# Side-chain changes in a minibinder against CyaY

The starting design was a 79-residue minibinder modelled against CyaY, an iron-sulfur cluster assembly protein from Sutterellaceae. Its three strands lay against the target's β-sheet.

Target sequence: MTETEFIELAESTLQRIQSAVEAVDDDLDVDRQGNVLTIEFDDGFQIVINSQTPTQQLWLASVKGGHHYERNAGEWLDTCTRRSIFKDLSSLLTQKLGRAVELIA

Starting binder sequence: SEEEERRKYYVLMIILKGPGGKLIVEEKIVTFSMLERVVEEVKRLARSGDNMGVDVMASSRELLERLRERLRREGIEVQ

Co-folded model of the target and the binder:
Amino acid sequence: MTETEFIELAESTLQRIQSAVEAVDDDLDVDRQGNVLTIEFDDGFQIVINSQTPTQQLWLASVKGGHHYERNAGEWLDTCTRRSIFKDLSSLLTQKLGRAVELIA
Amino acid sequence: SEEEERRKYYVLMIILKGPGGKLIVEEKIVTFSMLERVVEEVKRLARSGDNMGVDVMASSRELLERLRERLRREGIEVQ
């Protein structure tokens, strides 16, 4: 994948994540600054997602740990667990909100 | 080669864990030769403010492993 293709795909993905998360709960504060997306819960818990052009990855950080996602066959998959970033986010949101959440990729 | 690895630039994220799950994220461009300087900076950041822990992410698995080992030797727990 070219650098330009990665930048466009990463930007599109961050926008889709932002829109999907904002649709889940009005109390979630979602902020986008360039290639960095921050999701803040009402108790102050934060998830930070950004794009990393040198590795062509998305990175996710929270106090629970950090994850690297690579593009593979139309999905963003954790390099270790092979779970999609949307599935990981859905699990985090489900746990934090106490109700079932499934983000649509 | 080992000399080529020492001259390559890598992305490092330093993640400061604050109260209630708040994060402060700092991104740096580093080389392997900066490892000890990076360790000292992470130590300084980990010991400042209300921070409750620190973690690191890097674009090189080897750099990340070396940095984590060095930090653990300094008494700084990282994931």

Binder Gly20, Gly21 and Leu23 made backbone hydrogen bonds to target Phe45 and Gln46, and binder Glu27 hydrogen-bonded to target Gln52. Binder Val11, Met13, Met57 and Ser59 gathered around target Trp59, while binder Ile15 and Val25 covered target Ala61 and Val48, respectively.

All structures and shifts in binding described here were computed, and none was measured. Each step changed the best binder so far, called the parent, and was compared with it.

## 1. p.Lys17Glu and p.Asp55Gln

With p.Lys17Glu in strand 1 and p.Asp55Gln in strand 3, predicted binding was far weaker. Lys17 had rested on target Val63 and hydrogen-bonded to its backbone, whereas Asp55 only grazed target Gly65. The variant could not be placed reliably. Glutamate cannot donate lysine's hydrogen bond, a plausible cost, but the two changes were not separated.

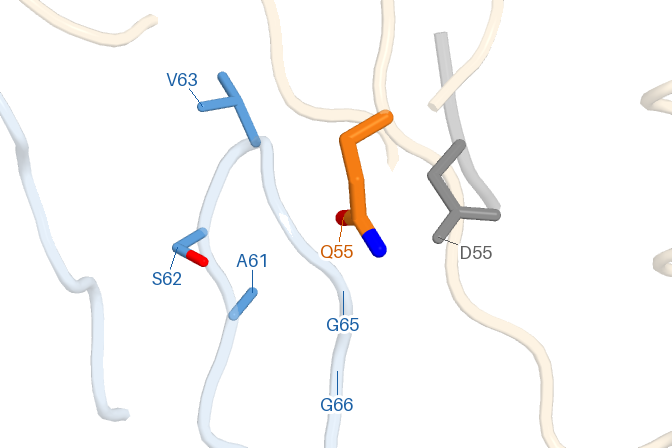
The p.Asp55Gln change, with the old side chain in gray, the new one in orange and target Ala61, Ser62, Val63, Gly65 and Gly66 in blue. Throughout, dashed lines are the polar contacts of just the one model drawn; the description keeps to bonds found in a majority of the models.

## 2. p.Met57Asn

The p.Met57Asn variant was expected to be a much weaker binder. From strand 3, Met57 had lain against target Trp59, Gly66, His67 and His68, and with asparagine no dependable binding arrangement emerged. A short polar amide probably could not cover this aromatic-rich patch as methionine did.

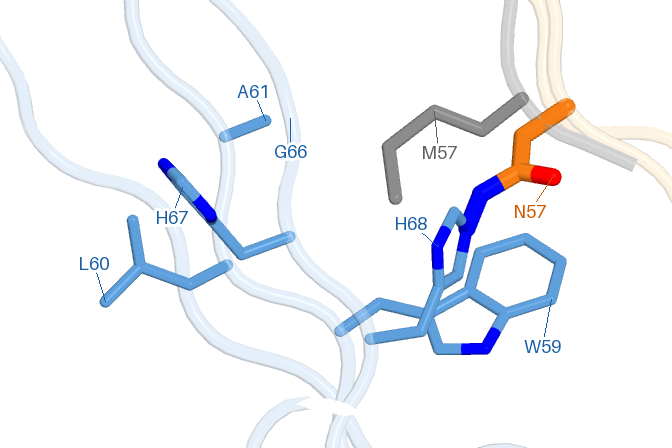
The p.Met57Asn change beside target Trp59, Gly66, His67 and His68.

## 3. p.Glu27Gln

Predicted binding became stronger with p.Glu27Gln in strand 2. Both side chains hydrogen-bonded to target Gln52, so the contacts alone did not explain the gain. A neutral amide may be less costly to draw out of water than a carboxylate, and it can donate as well as accept hydrogen bonds. This variant became the parent.

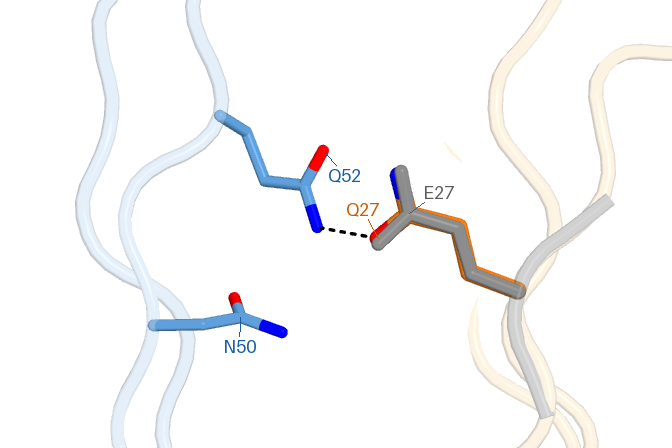
The p.Glu27Gln change with target Asn50 and Gln52.

## 4. p.Met57Tyr

After p.Met57Tyr, predicted binding was far weaker. Methionine's fit against target Trp59 and Gly66 to His68 gave way to an uncertain placement of the binder. Aromatic rings often suit tryptophan and histidine neighbours, but tyrosine may have been too broad and rigid for this space.

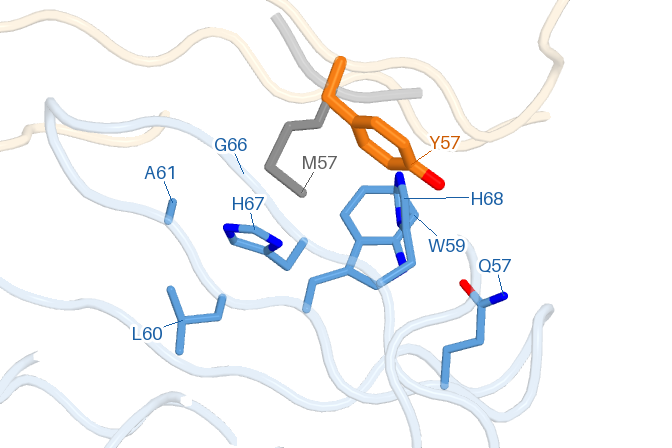
The p.Met57Tyr variant laid onto the earlier design's pose, near target Trp59, Gly66, His67 and His68.

## 5. p.Met13Val

Introducing p.Met13Val in strand 1 gave what was expected to be a far weaker binder. Met13 had leaned on target Trp59, and the valine variant had no trustworthy position on the target. Valine suits a strand, but it may have been too short to reach the indole ring.

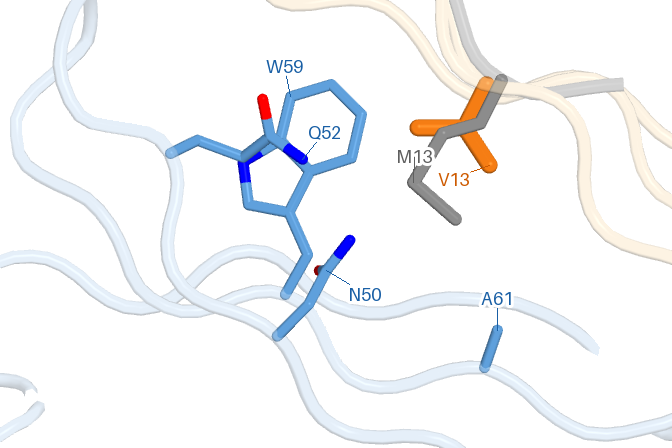
The p.Met13Val change with target Asn50, Gln52, Trp59 and Ala61.

## 6. p.Met13Phe

With p.Met13Phe, predicted binding was much weaker. This complex was also too uncertain to show whether anything replaced methionine's contact with target Trp59. Since a smaller and a bulkier hydrophobic residue both fared poorly, the site seemed to need methionine's slender, flexible shape.

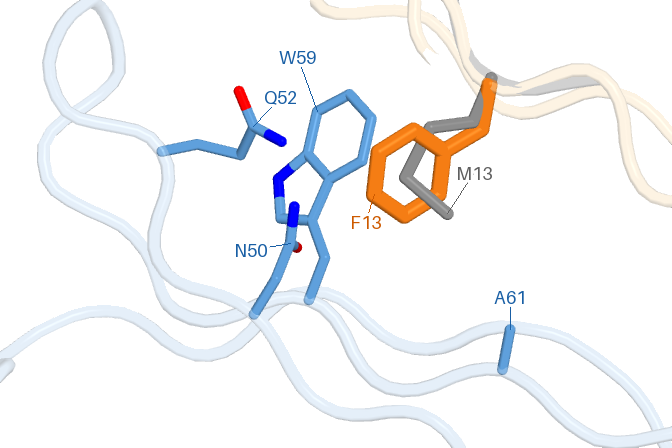
The p.Met13Phe change near target Asn50, Gln52, Trp59 and Ala61.

## 7. p.Leu23Val and p.Met57Ala

Combining p.Leu23Val with p.Met57Ala made predicted binding far weaker. Leu23, in strand 2, had covered target Ala61, Ser62 and Val63, and Met57 the patch beside target Trp59. The variant could not be docked with confidence. Both changes removed nonpolar surface, and either could have been responsible.

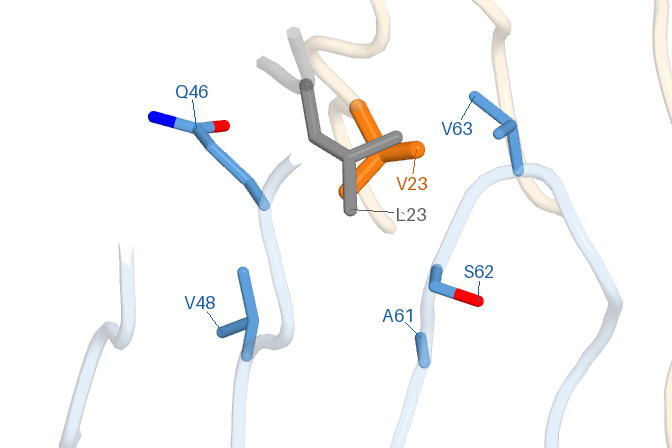
The p.Leu23Val change among target Gln46, Val48, Ala61, Ser62 and Val63.

## 8. p.Gly21Ala

The p.Gly21Ala variant was expected to be a weaker binder. Gly21, in strand 2, had shared a backbone hydrogen bond with target Gln46. Alanine touched target Phe45 and Val63 but no longer made that bond. Its methyl group probably held the two backbones apart.

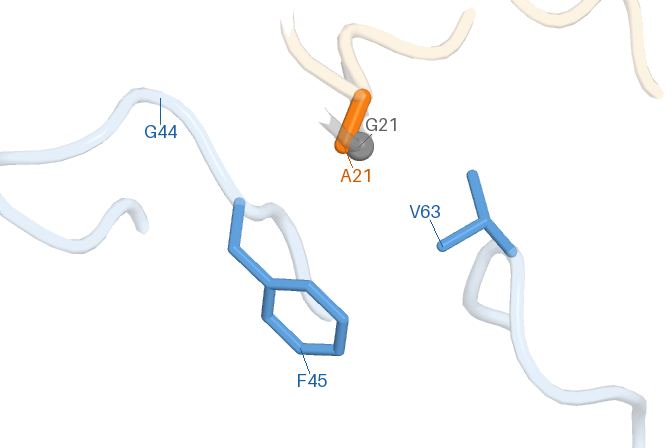
The p.Gly21Ala change next to target Gly44, Phe45 and Val63.

## 9. p.Val11Leu

Predicted binding was weaker with p.Val11Leu in strand 1. Valine had sat against target Pro54 and Trp59, and leucine kept those contacts while also reaching target Gln52. The extra reach brought no benefit, perhaps because it crowded the polar partner of binder Gln27.

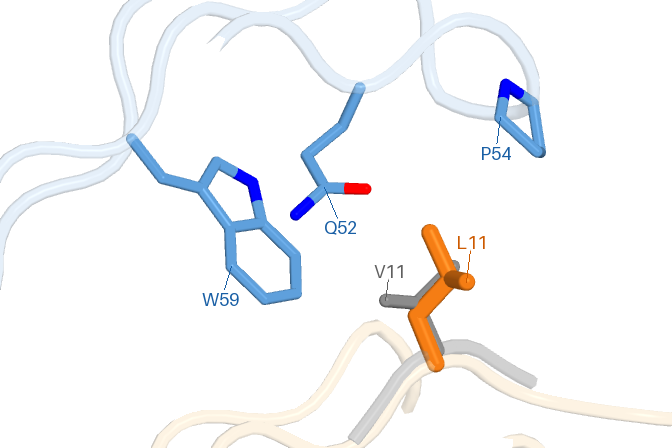
The p.Val11Leu change with target Gln52, Pro54 and Trp59.

## 10. p.Gln27Asn

With p.Gln27Asn, the design was expected to be a much stronger binder. The hydrogen bond to target Gln52 remained. Elsewhere, binder Leu23 gained contact with target Val48, and binder Ser59 drew away from target Trp59. The shorter amide may have made the same bond with less freedom to lose, although the contacts did not explain so large a gain. Asn27 was carried forward.

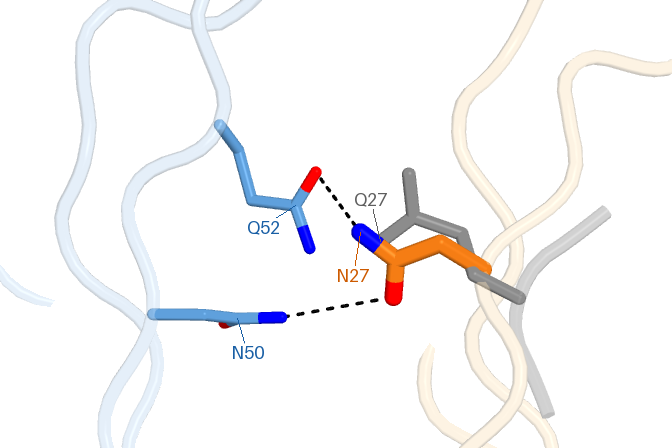
The p.Gln27Asn change beside target Asn50 and Gln52.

## 11. p.Lys22Asn and p.Met57Thr

The pair p.Lys22Asn and p.Met57Thr left predicted binding far weaker. Lys22, in strand 2, had lain along target Gln46, and Met57 against target Trp59 and Gly66 to His68. No reliable complex was obtained. The result matched the earlier replacements of Met57, but the share due to Asn22 stayed unknown.

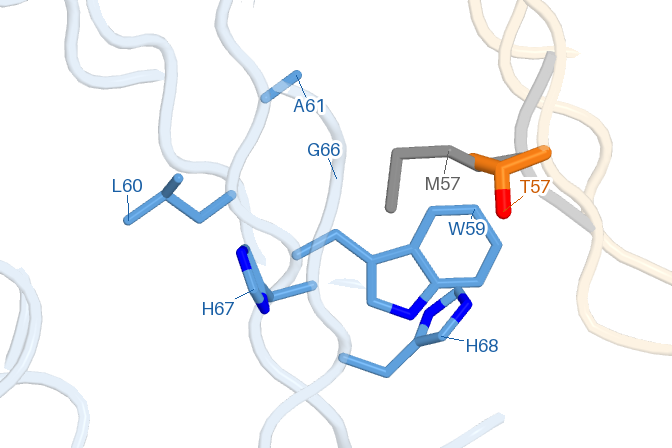
The p.Met57Thr change, with the variant laid onto the earlier design's pose, near target Trp59, Gly66, His67 and His68.

## 12. p.Val25Leu and p.Asn27Lys

Changing strand 2 with p.Val25Leu and p.Asn27Lys gave a binder expected to be much weaker. Leu25 still met target Val48, but Lys27 merely brushed target Gln52, without the hydrogen bond, and binder Leu23 left Val48. New hydrogen bonds from binder Ala58 to target His68 and from binder Gln79 to target Gly66 did not compensate. Lysine may have been too long for the site, though Leu25 could also have contributed.

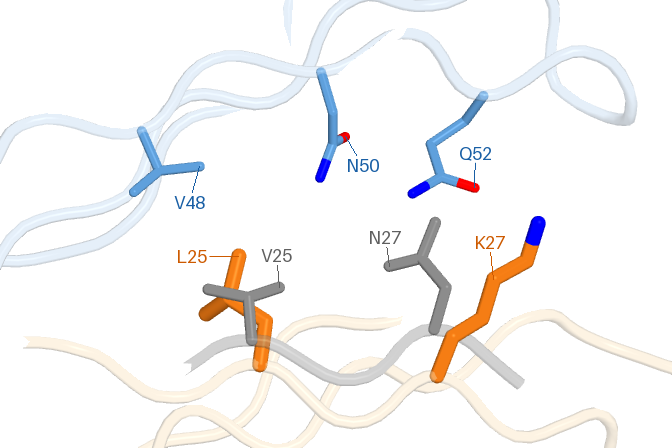
The p.Val25Leu and p.Asn27Lys changes with target Val48, Asn50 and Gln52.

## 13. p.Val11Pro and p.Ile29Glu

Together, p.Val11Pro and p.Ile29Glu made predicted binding stronger. In this parent, Val11 had touched target Gln52, Pro54 and Trp59; proline kept the last two and traded Gln52 for target Thr55. Position 29, in strand 2, only skimmed target Pro54 with either residue. Binder Ser59 regained target Trp59, while binder Leu23 lost target Val48.

Proline's compact ring may have nested well against tryptophan, and glutamate may have suited an exposed position, but neither was tested alone. Both passed into the new parent.

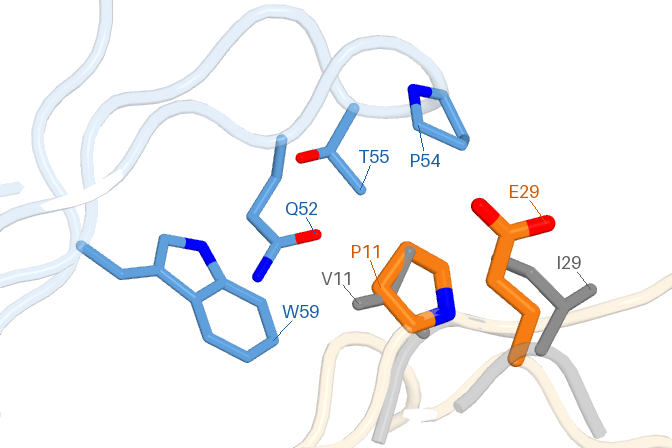
The p.Val11Pro and p.Ile29Glu changes near target Gln52, Pro54, Thr55 and Trp59.

## 14. p.Leu23Asn

Predicted binding was far weaker following p.Leu23Asn. Leucine had bonded to target Gln46 through its backbone and covered target Ala61, Ser62 and Val63, whereas the variant found no convincing placement. Asparagine is similar in size, so polarity in a largely nonpolar spot was a likely cause.

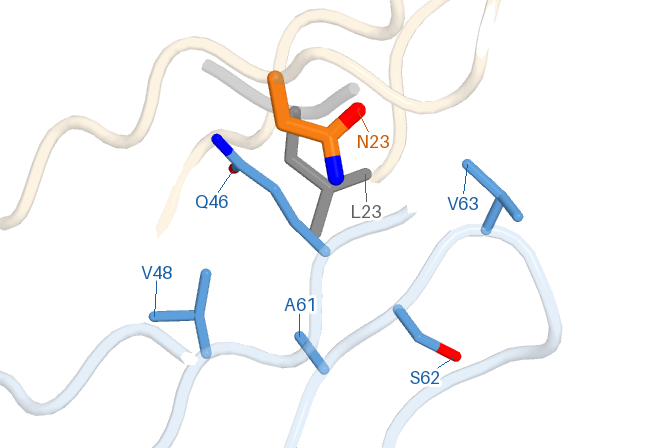
The p.Leu23Asn change with target Gln46, Val48, Ala61, Ser62 and Val63.

## 15. p.Ser59Gly

The loop change p.Ser59Gly left predicted binding about the same. Serine had rested on target Trp59, while glycine made only glancing contact with it and with target Thr55. Binder Glu29 settled against target Pro54. The serine side chain apparently contributed little, and the parent was kept.

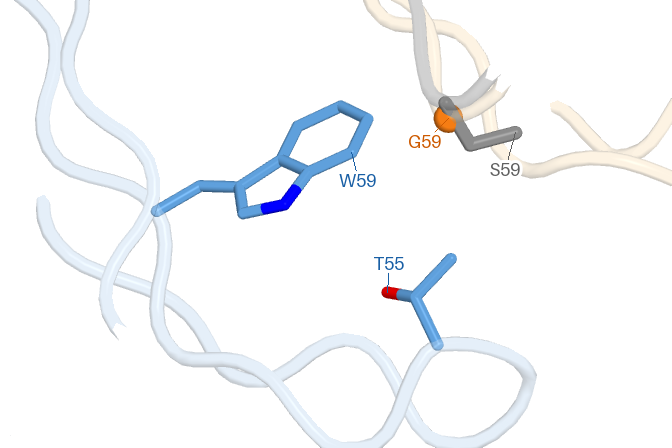
The p.Ser59Gly change beside target Thr55 and Trp59.

## 16. p.Leu12Asn and p.Asn27Glu

A design carrying p.Leu12Asn and p.Asn27Glu was expected to be a far weaker binder. Leu12, in strand 1, had scarcely reached target Trp59, and Asn27 had hydrogen-bonded to target Gln52. The variant's position was unresolved. Restoring glutamate undid earlier gains, and losing leucine may also have unsettled the binder's own fold.

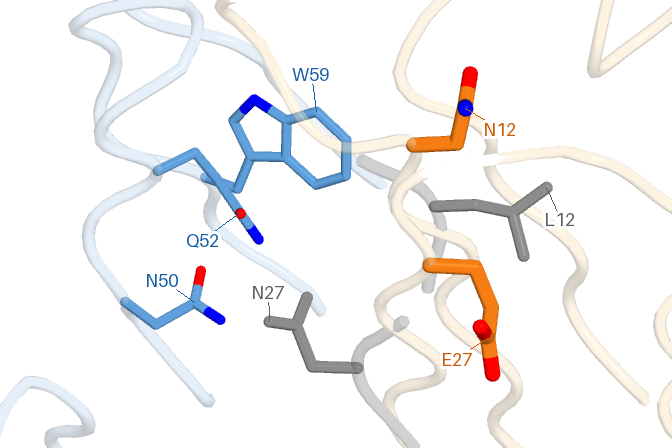
The p.Leu12Asn and p.Asn27Glu variant laid onto the earlier design's pose, with target Asn50, Gln52 and Trp59.

## 17. p.Pro11Arg

With p.Pro11Arg, predicted binding was much weaker. Arginine hydrogen-bonded to target Gln52 and still touched target Pro54, but gave up proline's contacts with target Thr55 and Trp59. As with leucine, a longer side chain reached toward Gln52 and fared worse, suggesting that this corner preferred a compact residue.

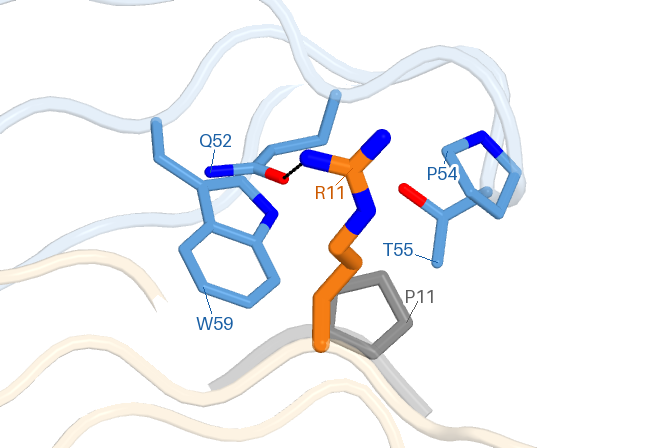
The p.Pro11Arg change with target Gln52, Pro54, Thr55 and Trp59.

## 18. p.Lys17Met

The p.Lys17Met variant was expected to be a much weaker binder. Both residues lay against target Val63, and lysine's original hydrogen bond there was already absent in the parent. Binder Lys22 lost a salt bridge to target Glu40, while binder Asn27 gained a hydrogen bond to target Asn50. Methionine mimics lysine's nonpolar stem, so the missing positive charge may have mattered against this acidic target.

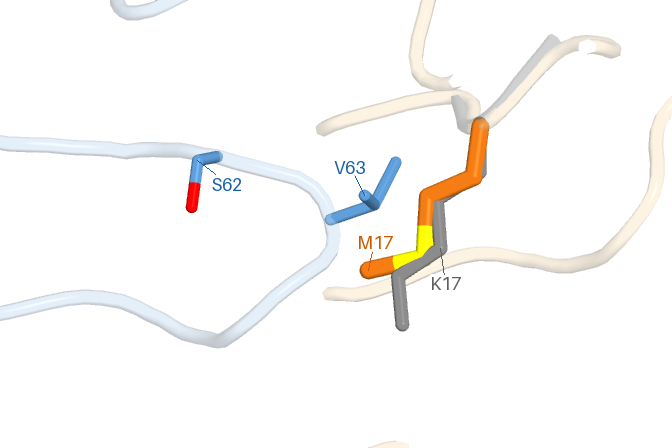
The p.Lys17Met change next to target Ser62 and Val63.

## 19. p.Lys17Met and p.Asn27Ser

Pairing p.Lys17Met with p.Asn27Ser gave weaker predicted binding. Met17 still met target Val63, Ser27 only grazed target Asn50 and Gln52, and binder Leu23 exchanged target Val63 for Val48. The loss was smaller than with Met17 alone, despite the missing hydrogen bond to Gln52. The contacts did not explain this, and serine was never tested with Lys17 in place.

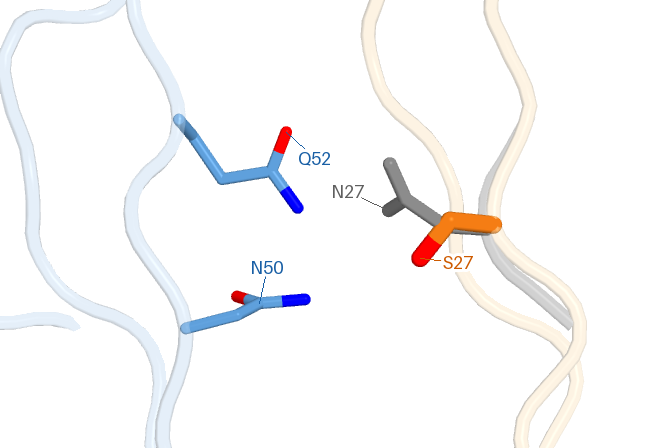
The p.Asn27Ser change with target Asn50 and Gln52.

## The final design and what the target favored

The best design came from step 13 and was expected to be a far stronger binder than the start. It carried p.Val11Pro, p.Glu27Asn and p.Ile29Glu, and its interface was modelled with confidence.

Final binder sequence: SEEEERRKYYPLMIILKGPGGKLIVENKEVTFSMLERVVEEVKRLARSGDNMGVDVMASSRELLERLRERLRREGIEVQ

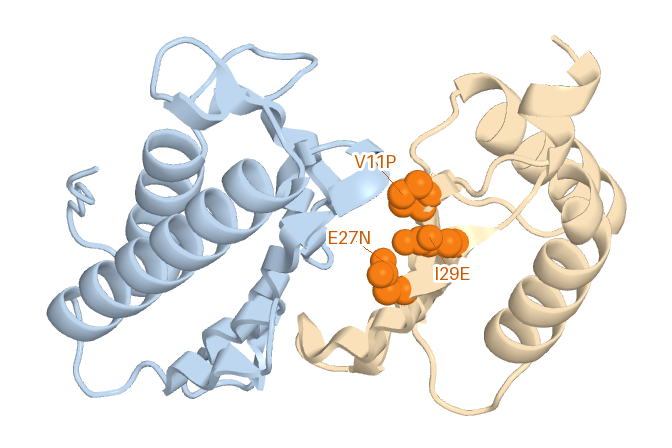
The final complex, with the target in pale blue, the binder in pale orange and the side chains that differ from the start as orange spheres.

The predictions favored flexible nonpolar cover for target Trp59, supplied by methionine at binder positions 13 and 57, with a compact proline or valine at 11. They also favored leucine at binder position 23, over target Ala61 to Val63, and glycine at 21, where the backbone paired with target Gln46. Facing target Gln52, a neutral amide did best at binder position 27, asparagine above glutamine. Lysine was preferred at binder position 17, beside target Val63.

Binder Ile15, Gly20, Lys22 and Val25 completed the modelled interface but were never changed alone, and Ser59 tolerated glycine. The predictions argued against replacing either methionine with a short or aromatic residue, lengthening position 11, adding a side chain at 21, making 23 polar or removing the positive charge at 17.